# Fitting a minibinder to a bacterial phospholipase

A protein surface that mixes greasy side chains with exposed polar groups sets two chemical demands. A binder has to cover the hydrocarbon closely, and it has to replace the hydrogen bonds lost when water is pushed aside. The site studied here, on a phospholipase from Pseudomonadota, posed that problem for a 63-residue minibinder. All structures and outcomes came from computer prediction, and none was measured.

Target sequence: MNATIVFSELQQEPHSGLQFRIGRGAEAPLARVLLLHGVGGNEDNLASLARHLPAGVEVLLLRAPLPLGAQGFAWFQVSFTANGPVIRAEQAEDSRLRLLRLLDALPPLPTVIAGFSQGGILSASVGLSAPEKVAGFGLLSGRILPELESHIAPVEALRSLSAFVGHGRRDDKLPAKWAELAEAWLQRLGVSHQTRFYEMGHEIIGEEVADFIQWLRPTLNLGLD

Starting binder: ELNFSNLFDFKNKEEFKKIQYKEAKKAYEEYYKKHGRKMNDEDEKEFQKLFEKMFKEAPPLFF

Co-folded model of the target and the binder:
């Protein structure tokens, strides 16, 4: 575990425009994890999860591009139309493209992208649309956007991708059916995956973190614990 | 011990709701503006009812 990881000040990658804090151990990293917060959060929300990741993992704590209120950020927001509310799909697409540009700008390393809620949604969008850029993705209390369908990579390209899906049975923000739909879609695409349900609400618990790390190690070709 | 129960990082649920209301109202006002008028008091009352219903019934869109 990387309990002594120290994160940089917030910095910006100029091609994507995305801001992040980065942390490494004393040695050159063997792998990379990007962590994406949920709507209204910020880059520090998942910092404590980062401390439980395996040694030799470089961690990026990302800030979503859209200001939301005084202190928070979002990957996309909602529009209200004549036919009711819909997500602002152009914002979700812009966030996906920014993440792809960020990945292109980073030095090559085996990489997992994972996040909570909206951050999980964007992690799945990146993994499924650009499986050549990541070894896997973590969808933590999120969903796969129907709007992503036209961007999903060919089945042949998805064979190398691995996914972790974790969800609360009592989630009153994103009902657990969304994780079931995500799993069904991953099955149809032939994506290697684990899907786990926990006795929790819209949150992450220690059992889920342990399971995520057990999935993460082989996904990044890291040694056993 | 790990505790991620506060990953929904607003001071309280009402603050998040107020922010979402403001953003949704902005989009709704853009609709009226495209049709050559501003929302009046009755439009605002109707929008408030719609938002309350949708926020209660369709939370997955926000998260």
């Amino acid at each position: 575990m990387n309990a002594t990881i120290v994160f940089s000040e917030l910095q910006q990658e100029p091609h994507s425009g995305l801001q992040f804090r980065i942390g490494r151990g004393a040695e050159a990293p063997l792998a990379r994890v990007l962590l994406l917060h949920g709507v209204g959060g910020n880059e520090d929300n998942l910092a404590s999860l980062a401390r439980h990741l395996p040694a030799g993992v470089e961690v990026l704590l990302l800030r979503a591009p859209l200001p939301l209120g005084a202190q928070g950020f979002a990957w996309f927001q909602v529009s209200f139309t004549a036919n009711g509310p819909v997500i602002r799909a152009e914002q979700a697409e812009d966030s996906r493209l920014r993440l792809l540009r960020l990945l292109d700008a980073l030095p090559p390393l085996p990489t997992v992208i994972a996040g909570f809620s909206q951050g999980g949604i964007l992690s799945a969008s990146v993994g499924l649309s650009a499986p050549e850029k990541v070894a896997g993705f973590g969808l933590l209390s999120g969903r796969i956007l129907p709007e992503l369908e036209s961007h999903i990579a060919p089945v042949e390209a998805l064979r190398s991708l691995s996914a972790f899906v974790g969800h609360g049975r009592r989630d009153d923000k994103l009902p657990a059916k969304w994780a079931e739909l995500a799993e069904a879609w991953l099955q149809r695409l032939g994506v290697s995956h684990q899907t786990r349900f926990y006795e929790m609400g819209h949150e992450i618990i220690g059992e889920e973190v342990a399971d995520f790390i057990q999935w993460l190690r082989p996904t990044l070709n890291l040694g056993l614990d | 011990e790990l505790n991620f129960s506060n990953l929904f990082d607003f001071k309280n649920k009402e603050e998040f709701k107020k922010i979402q209301y403001k953003e949704a109202k902005k989009a709704y006002e853009e609709y009226y503006k495209k049709h050559g008028r501003k929302m009046n008091d009755e439009d605002e009352k109707e929008f408030q009812k719609l938002f309350e219903k949708m926020f209660k019934e369709a939370p997955p869109l926000f998260f």

Each variant was built on the baseline, the best design up to that point, and compared with it. The starting binder could not be placed reliably on the target, so its residues had no assignable contacts.

## S5H/Q20W/A24D

These substitutions changed binder Ser5, in the N-terminal loop, and Gln20 and Ala24, in helix 1. Together they rendered the binder less sticky toward the target in the prediction. Its placement stayed uncertain, and no single substitution could be blamed.

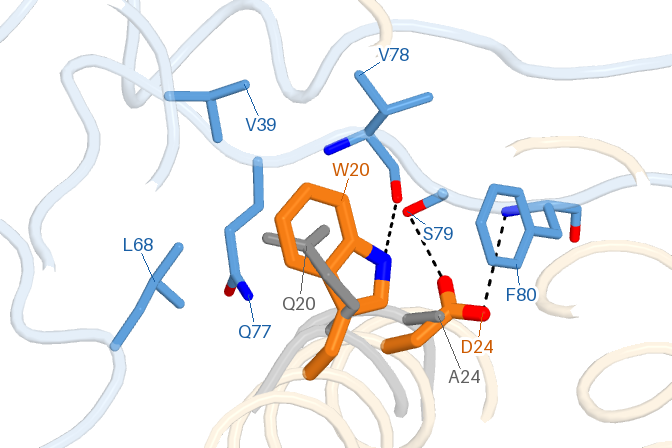
Q20W and A24D near target Val39, Leu68, Gln77 and Phe80, with the old binder overlaid on the new pose, old side chains gray, new ones orange and target residues blue. The close-ups each come from a single predicted structure, whose polar contacts are dashed; the text goes by what most predictions agree on, which may be fewer bonds.

## I19F

Binder Ile19, in helix 1, exchanged its branched side chain for an aromatic ring. With I19F, the modelled binder appeared to bind less tightly. There was no dependable geometry to explain why.

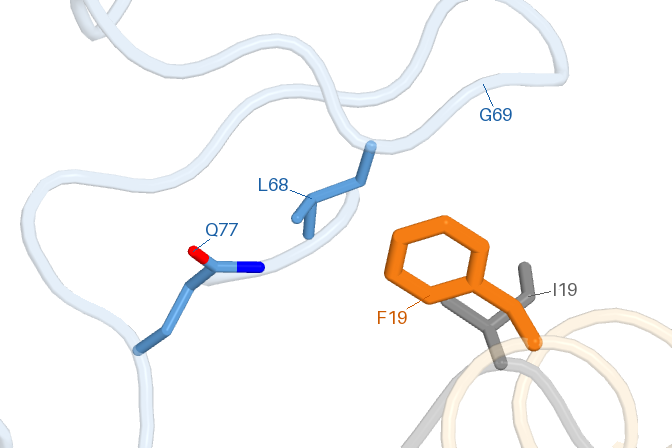
I19F with target Leu68, Gly69 and Gln77.

## D9N

Binder Asp9, in the N-terminal loop, became an uncharged amide of similar shape. With D9N in place, predicted binding was about the same as for the baseline. Removing the charge did not settle the pose, and the substitution was not kept.

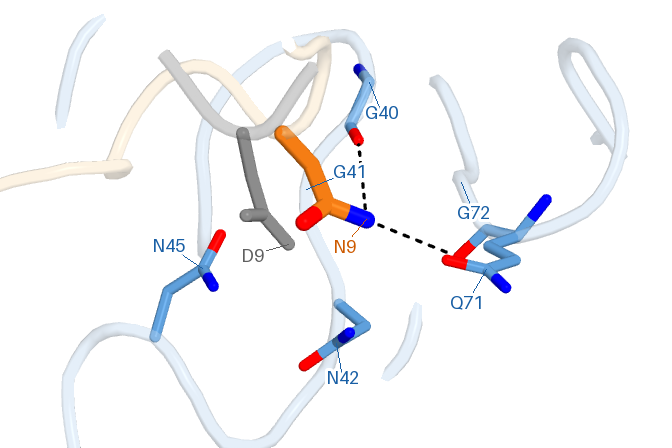
D9N with target Gly40, Asn45 and Gln71.

## E23V

Binder Glu23, in helix 1, gave way to a small hydrophobic residue. Computed affinity following E23V turned out lower. Valine favors helices less than glutamate does, which may have mattered, but the uncertain pose offered no evidence.

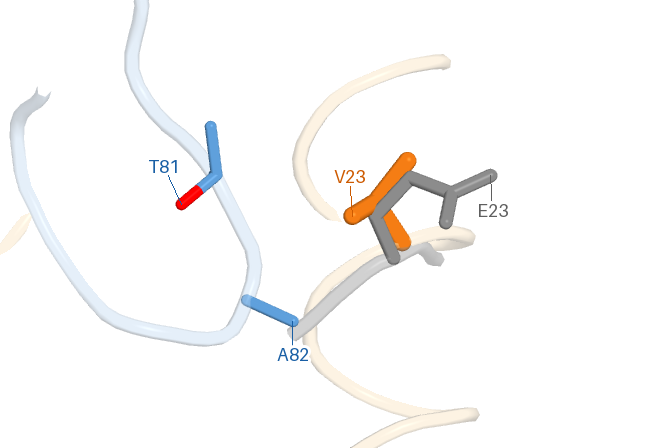
E23V near target Thr81 and Ala82, with the old binder overlaid on the new pose.

## F8K/Q20F/L61F

This variant put a charge at binder Phe8, in the loop, and aromatic rings at Gln20 in helix 1 and Leu61 in helix 2. Its predicted affinity decreased. The binder still had no reliable position, and the three effects could not be separated.

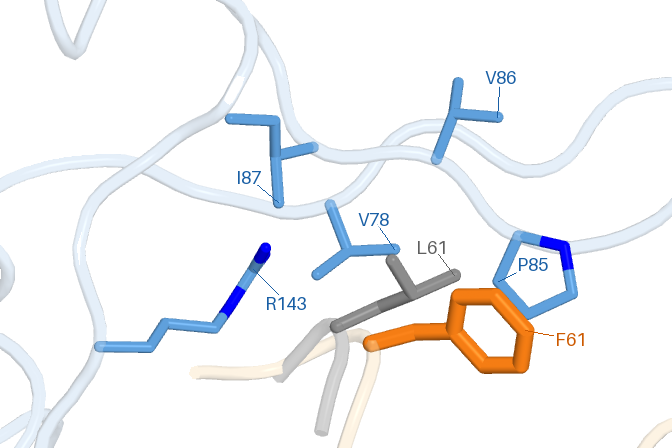
L61F with target Val78, Pro85, Val86 and Ile87.

## I19Y

Binder Ile19 was replaced by tyrosine, a ring bearing a hydroxyl. I19Y left the binder less sticky toward the target in the model. Neither aromatic residue had helped here in the starting sequence, for reasons the unresolved poses could not reveal.

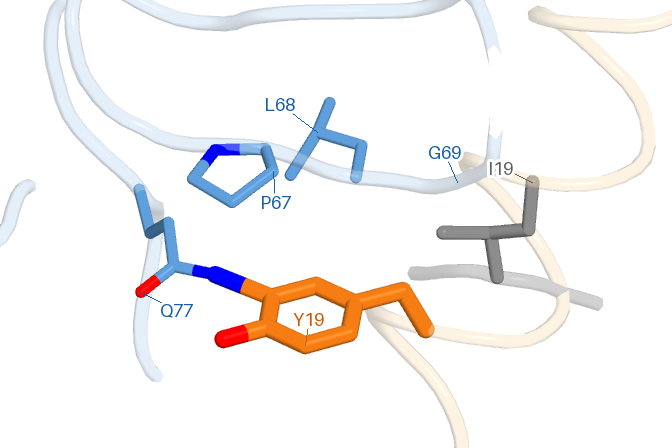
I19Y with target Leu68, Gly69 and Gln77.

## L7V/F8H/F62L

Binder Leu7 and Phe8, in the loop, and Phe62, in helix 2, all became smaller. With these substitutions, the binder was predicted to bind less tightly. Lost hydrophobic surface was a possible cause, though no contacts could be trusted.

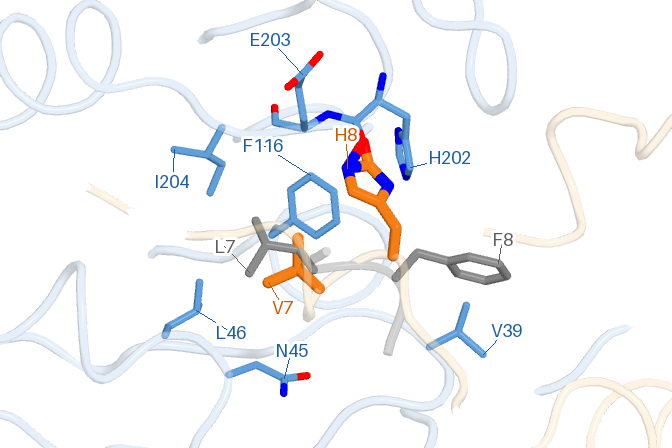
L7V and F8H with target Val39, Asn45, Phe116 and Ile204.

## F51Y

Binder Phe51, in helix 2, gained a hydroxyl. With F51Y in place, computed binding was weaker than for the baseline. A hydroxyl is costly to bury without a partner, but the pose was too doubtful to test that idea.

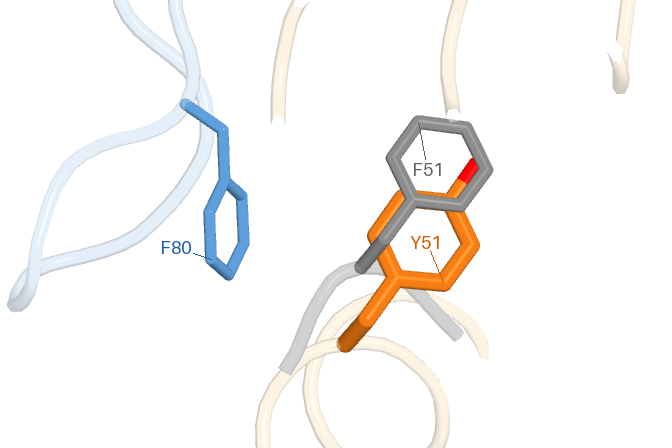
F51Y with target Phe80.

## L61D

Binder Leu61, near the end of helix 2, became a short, negatively charged residue. Predicted affinity following L61D came out lower. The structure again gave no firm explanation, and the starting sequence remained the baseline.

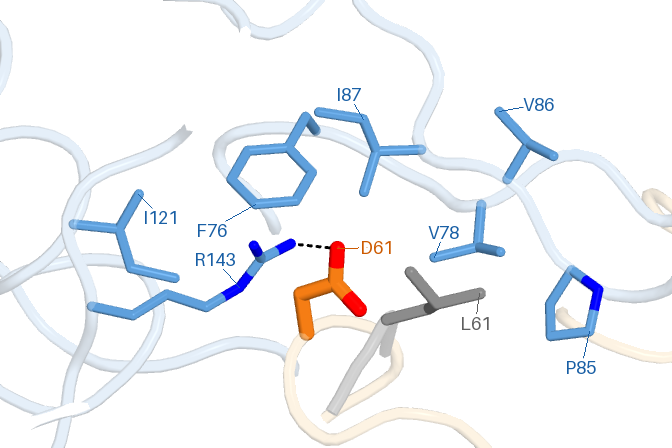
L61D with target Val78, Pro85, Ile87 and Arg143.

## P59W

Binder Pro59, in helix 2 and so far without assignable contacts, became tryptophan. The P59W variant's predicted affinity increased greatly, and it became the baseline.

The binder now had a credible pose. Trp59 lay against target Lys173 and hydrogen-bonded to the backbone of target Asp172. A broad indole ring suits the hydrocarbon stem of lysine and also carries a hydrogen-bond donor. Removing a proline may have steadied the helix as well.

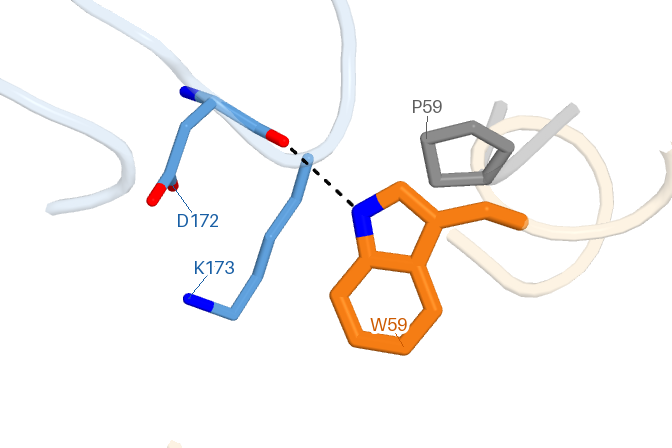
P59W with target Asp172 and Lys173.

## L61F

In the new baseline, binder Leu61 rested on target Pro85, Val86 and Ile87. Substituting phenylalanine made the binder less sticky toward the target, according to the prediction.

Phe61 reached only Ile87, and binder Met54 lost its contact with target Pro85. This patch probably needed leucine's particular shape as well as its greasiness, consistent with the earlier result for aspartate.

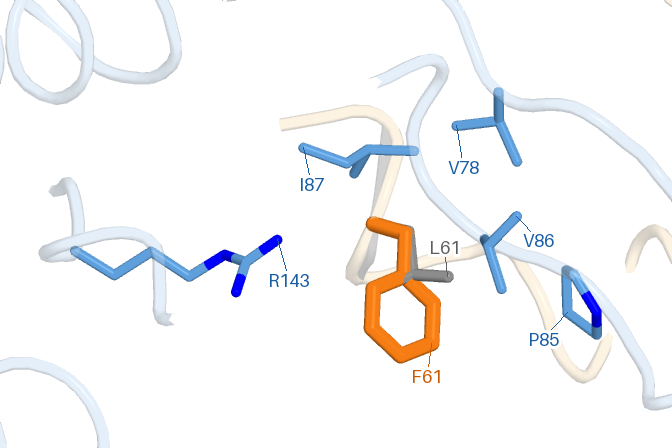
L61F with target Pro85, Val86 and Ile87.

## M54Q

Binder Met54, in helix 2, lay across target Phe80, Gly84 and Pro85. With M54Q, the modelled binder appeared to bind more tightly, and the substitution joined P59W in the baseline.

Gln54 preserved that packing and added a hydrogen bond to the backbone of target Thr81. Binder Leu50 also came into contact with target Phe80. Glutamine likely suited the spot because it approaches methionine in length but ends in an amide that can pair with exposed backbone.

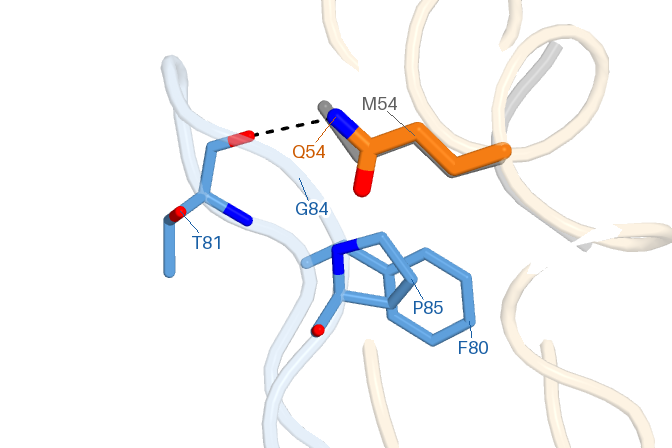
M54Q with target Phe80, Thr81, Gly84 and Pro85.

## E23N

Binder Glu23 touched target Leu68 and hydrogen-bonded to target Gln77. With asparagine in its place, predicted binding was about the same as for the baseline.

The shorter Asn23 gave up Leu68 but kept a hydrogen bond to Gln77 and packed against it. The changes apparently balanced, and Glu23 was retained.

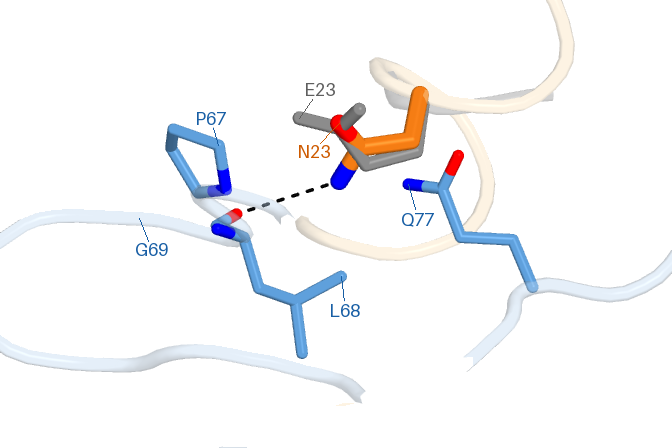
E23N with target Leu68 and Gln77.

## F4K/E23M/Q54F

Binder Phe4, in the N-terminal loop, nestled among target Ser48, Leu49, Ile204 and Val209. Binder Glu23 and Gln54 supplied hydrogen bonds to target Gln77 and the Thr81 backbone, respectively. Computed affinity following F4K/E23M/Q54F turned out lower.

Lys4 abandoned the hydrophobic patch and only grazed target Glu203. Met23 and Phe54 kept their predecessors' packing, but their side chains could not make the hydrogen bonds. Binder Ile19 also lost contact with target Gly69. Any of these losses could have contributed.

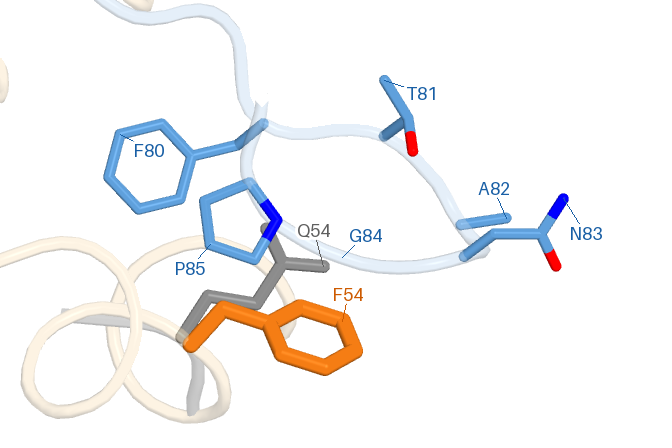
Q54F with target Phe80, Thr81, Gly84 and Pro85.

## D9N/I19F/F55W

Binder Asp9 had no persistent target contact, Ile19 sat against target Leu68 and Gly69, and Phe55, in helix 2, just brushed target Phe80. The D9N/I19F/F55W variant's predicted affinity increased, and all three substitutions entered the baseline.

Asn9 packed against target Gly40, formed a backbone-to-backbone hydrogen bond with it, and hydrogen-bonded to the backbone of target Gln71. Phe19 held only Leu68, while the larger Trp55 settled onto Phe80. Elsewhere, the backbones of binder Asn3 and Asn6 gained hydrogen bonds to target Ser48 and Asn45, respectively. Binder Gln20 took over the bond to target Gln77 from Glu23, which also left Leu68, and binder Phe4 lost touch with Ser48.

A better-anchored loop and fuller coverage of Phe80 were plausible reasons. Trp55 could not be credited alone, because the earlier single tests of D9N and I19F used a binder with no settled pose.

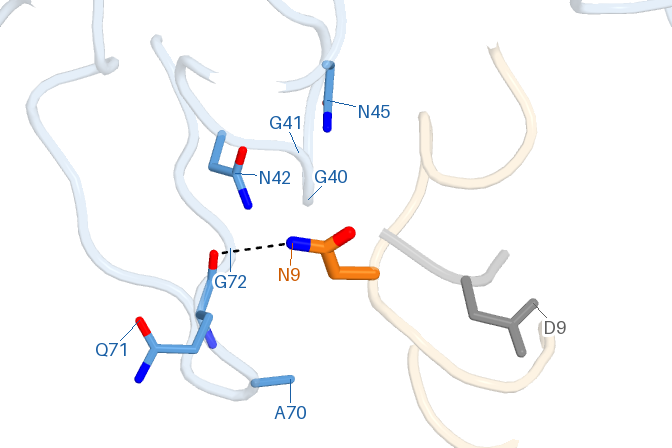
D9N near target Gly40 and Gln71, with the old binder overlaid on the new pose.

## F63W

The binder's terminal Phe63 packed against target Val39, Lys173 and His202, while its backbone hydrogen-bonded to target Ser117 and Gln118. F63W rendered the binder less sticky toward the target in the prediction.

Trp63 kept those hydrogen bonds but lost His202. Binder Gln20 also lost its bond to target Gln77, and binder Leu50 left target Phe80. The larger ring probably fitted less well and shifted the binder.

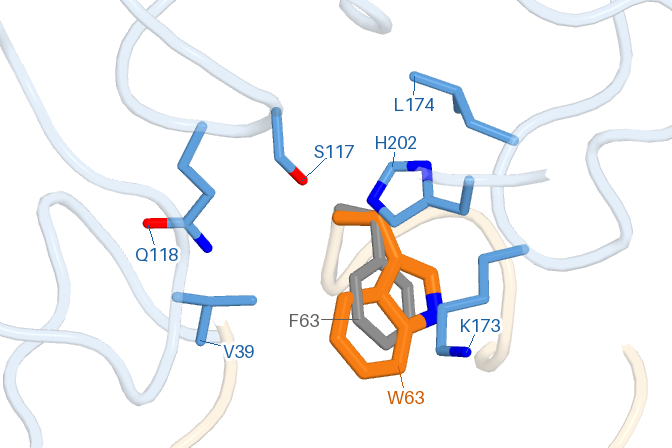
F63W with target Val39, Ser117, Gln118, Lys173 and His202.

## L2I/F19Y/W59R

Binder Leu2, in the N-terminal loop, touched target His52 and Val209. Binder Phe19 lay on target Leu68, and Trp59 on target Lys173. With L2I/F19Y/W59R, the binder was predicted to bind far less tightly.

Ile2 kept His52 and traded Val209 for a backbone hydrogen bond with target Gly206, while Tyr19 moved from Leu68 to Gly69. The binder's loop rearranged: Phe4 left target Leu46 but gained Ser48 and a backbone bond with Ile204, Phe8 met target Gly40, and Asn3 and Asn6 lost their backbone hydrogen bonds. Arg59 placed a positive charge beside target Lys173. Repulsion in place of ring packing was a likely cause, although this variant did not isolate it.

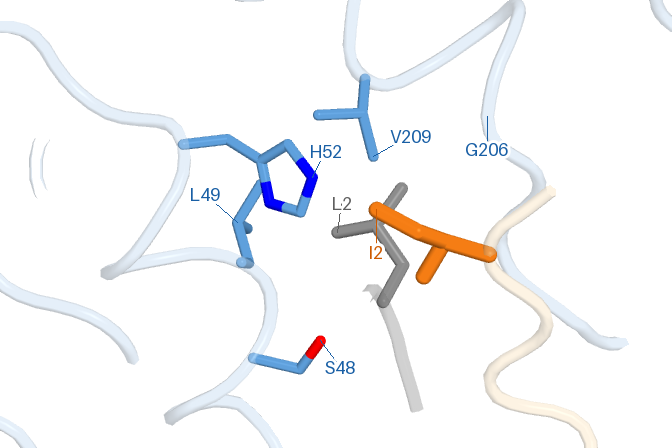
L2I with target His52, Gly206 and Val209.

## What the target favored

The best design carried D9N/I19F/M54Q/F55W/P59W. It had a confidently modelled interface and far better predicted binding than the start.

Final binder: ELNFSNLFNFKNKEEFKKFQYKEAKKAYEEYYKKHGRKMNDEDEKEFQKLFEKQWKEAWPLFF

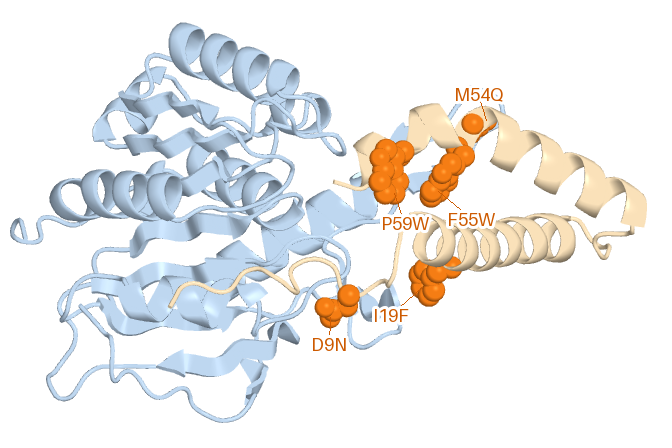
The final complex, with the target pale blue, the binder pale orange and side chains that differ from the start as orange spheres.

The predictions favored hydrophobic side chains matched to each patch. Tryptophan at binder position 59, against target Lys173, gave the largest gain. Binder Leu61 suited the strand around target Pro85, and binder Phe63 suited the space among target Val39, Lys173 and His202. Target Phe80 was surrounded by helix 2 residues, including Leu50, Phe51, Trp55 and Phe62. At the binder's other end, Phe4 covered target Leu46, Leu49, Ile204 and Val209.

Where target backbone was exposed, the models favored amides: binder Gln54 beside target Thr81 and, less certainly, binder Asn9 beside target Gly40 and Gln71. Binder position 23 accepted either glutamate or asparagine.

The predictions argued against phenylalanine or aspartate at binder position 61 and a larger ring at 63. Combined variants also cautioned against a charge at position 4, a purely hydrophobic residue at 54, and a positive charge at 59 facing target Lys173.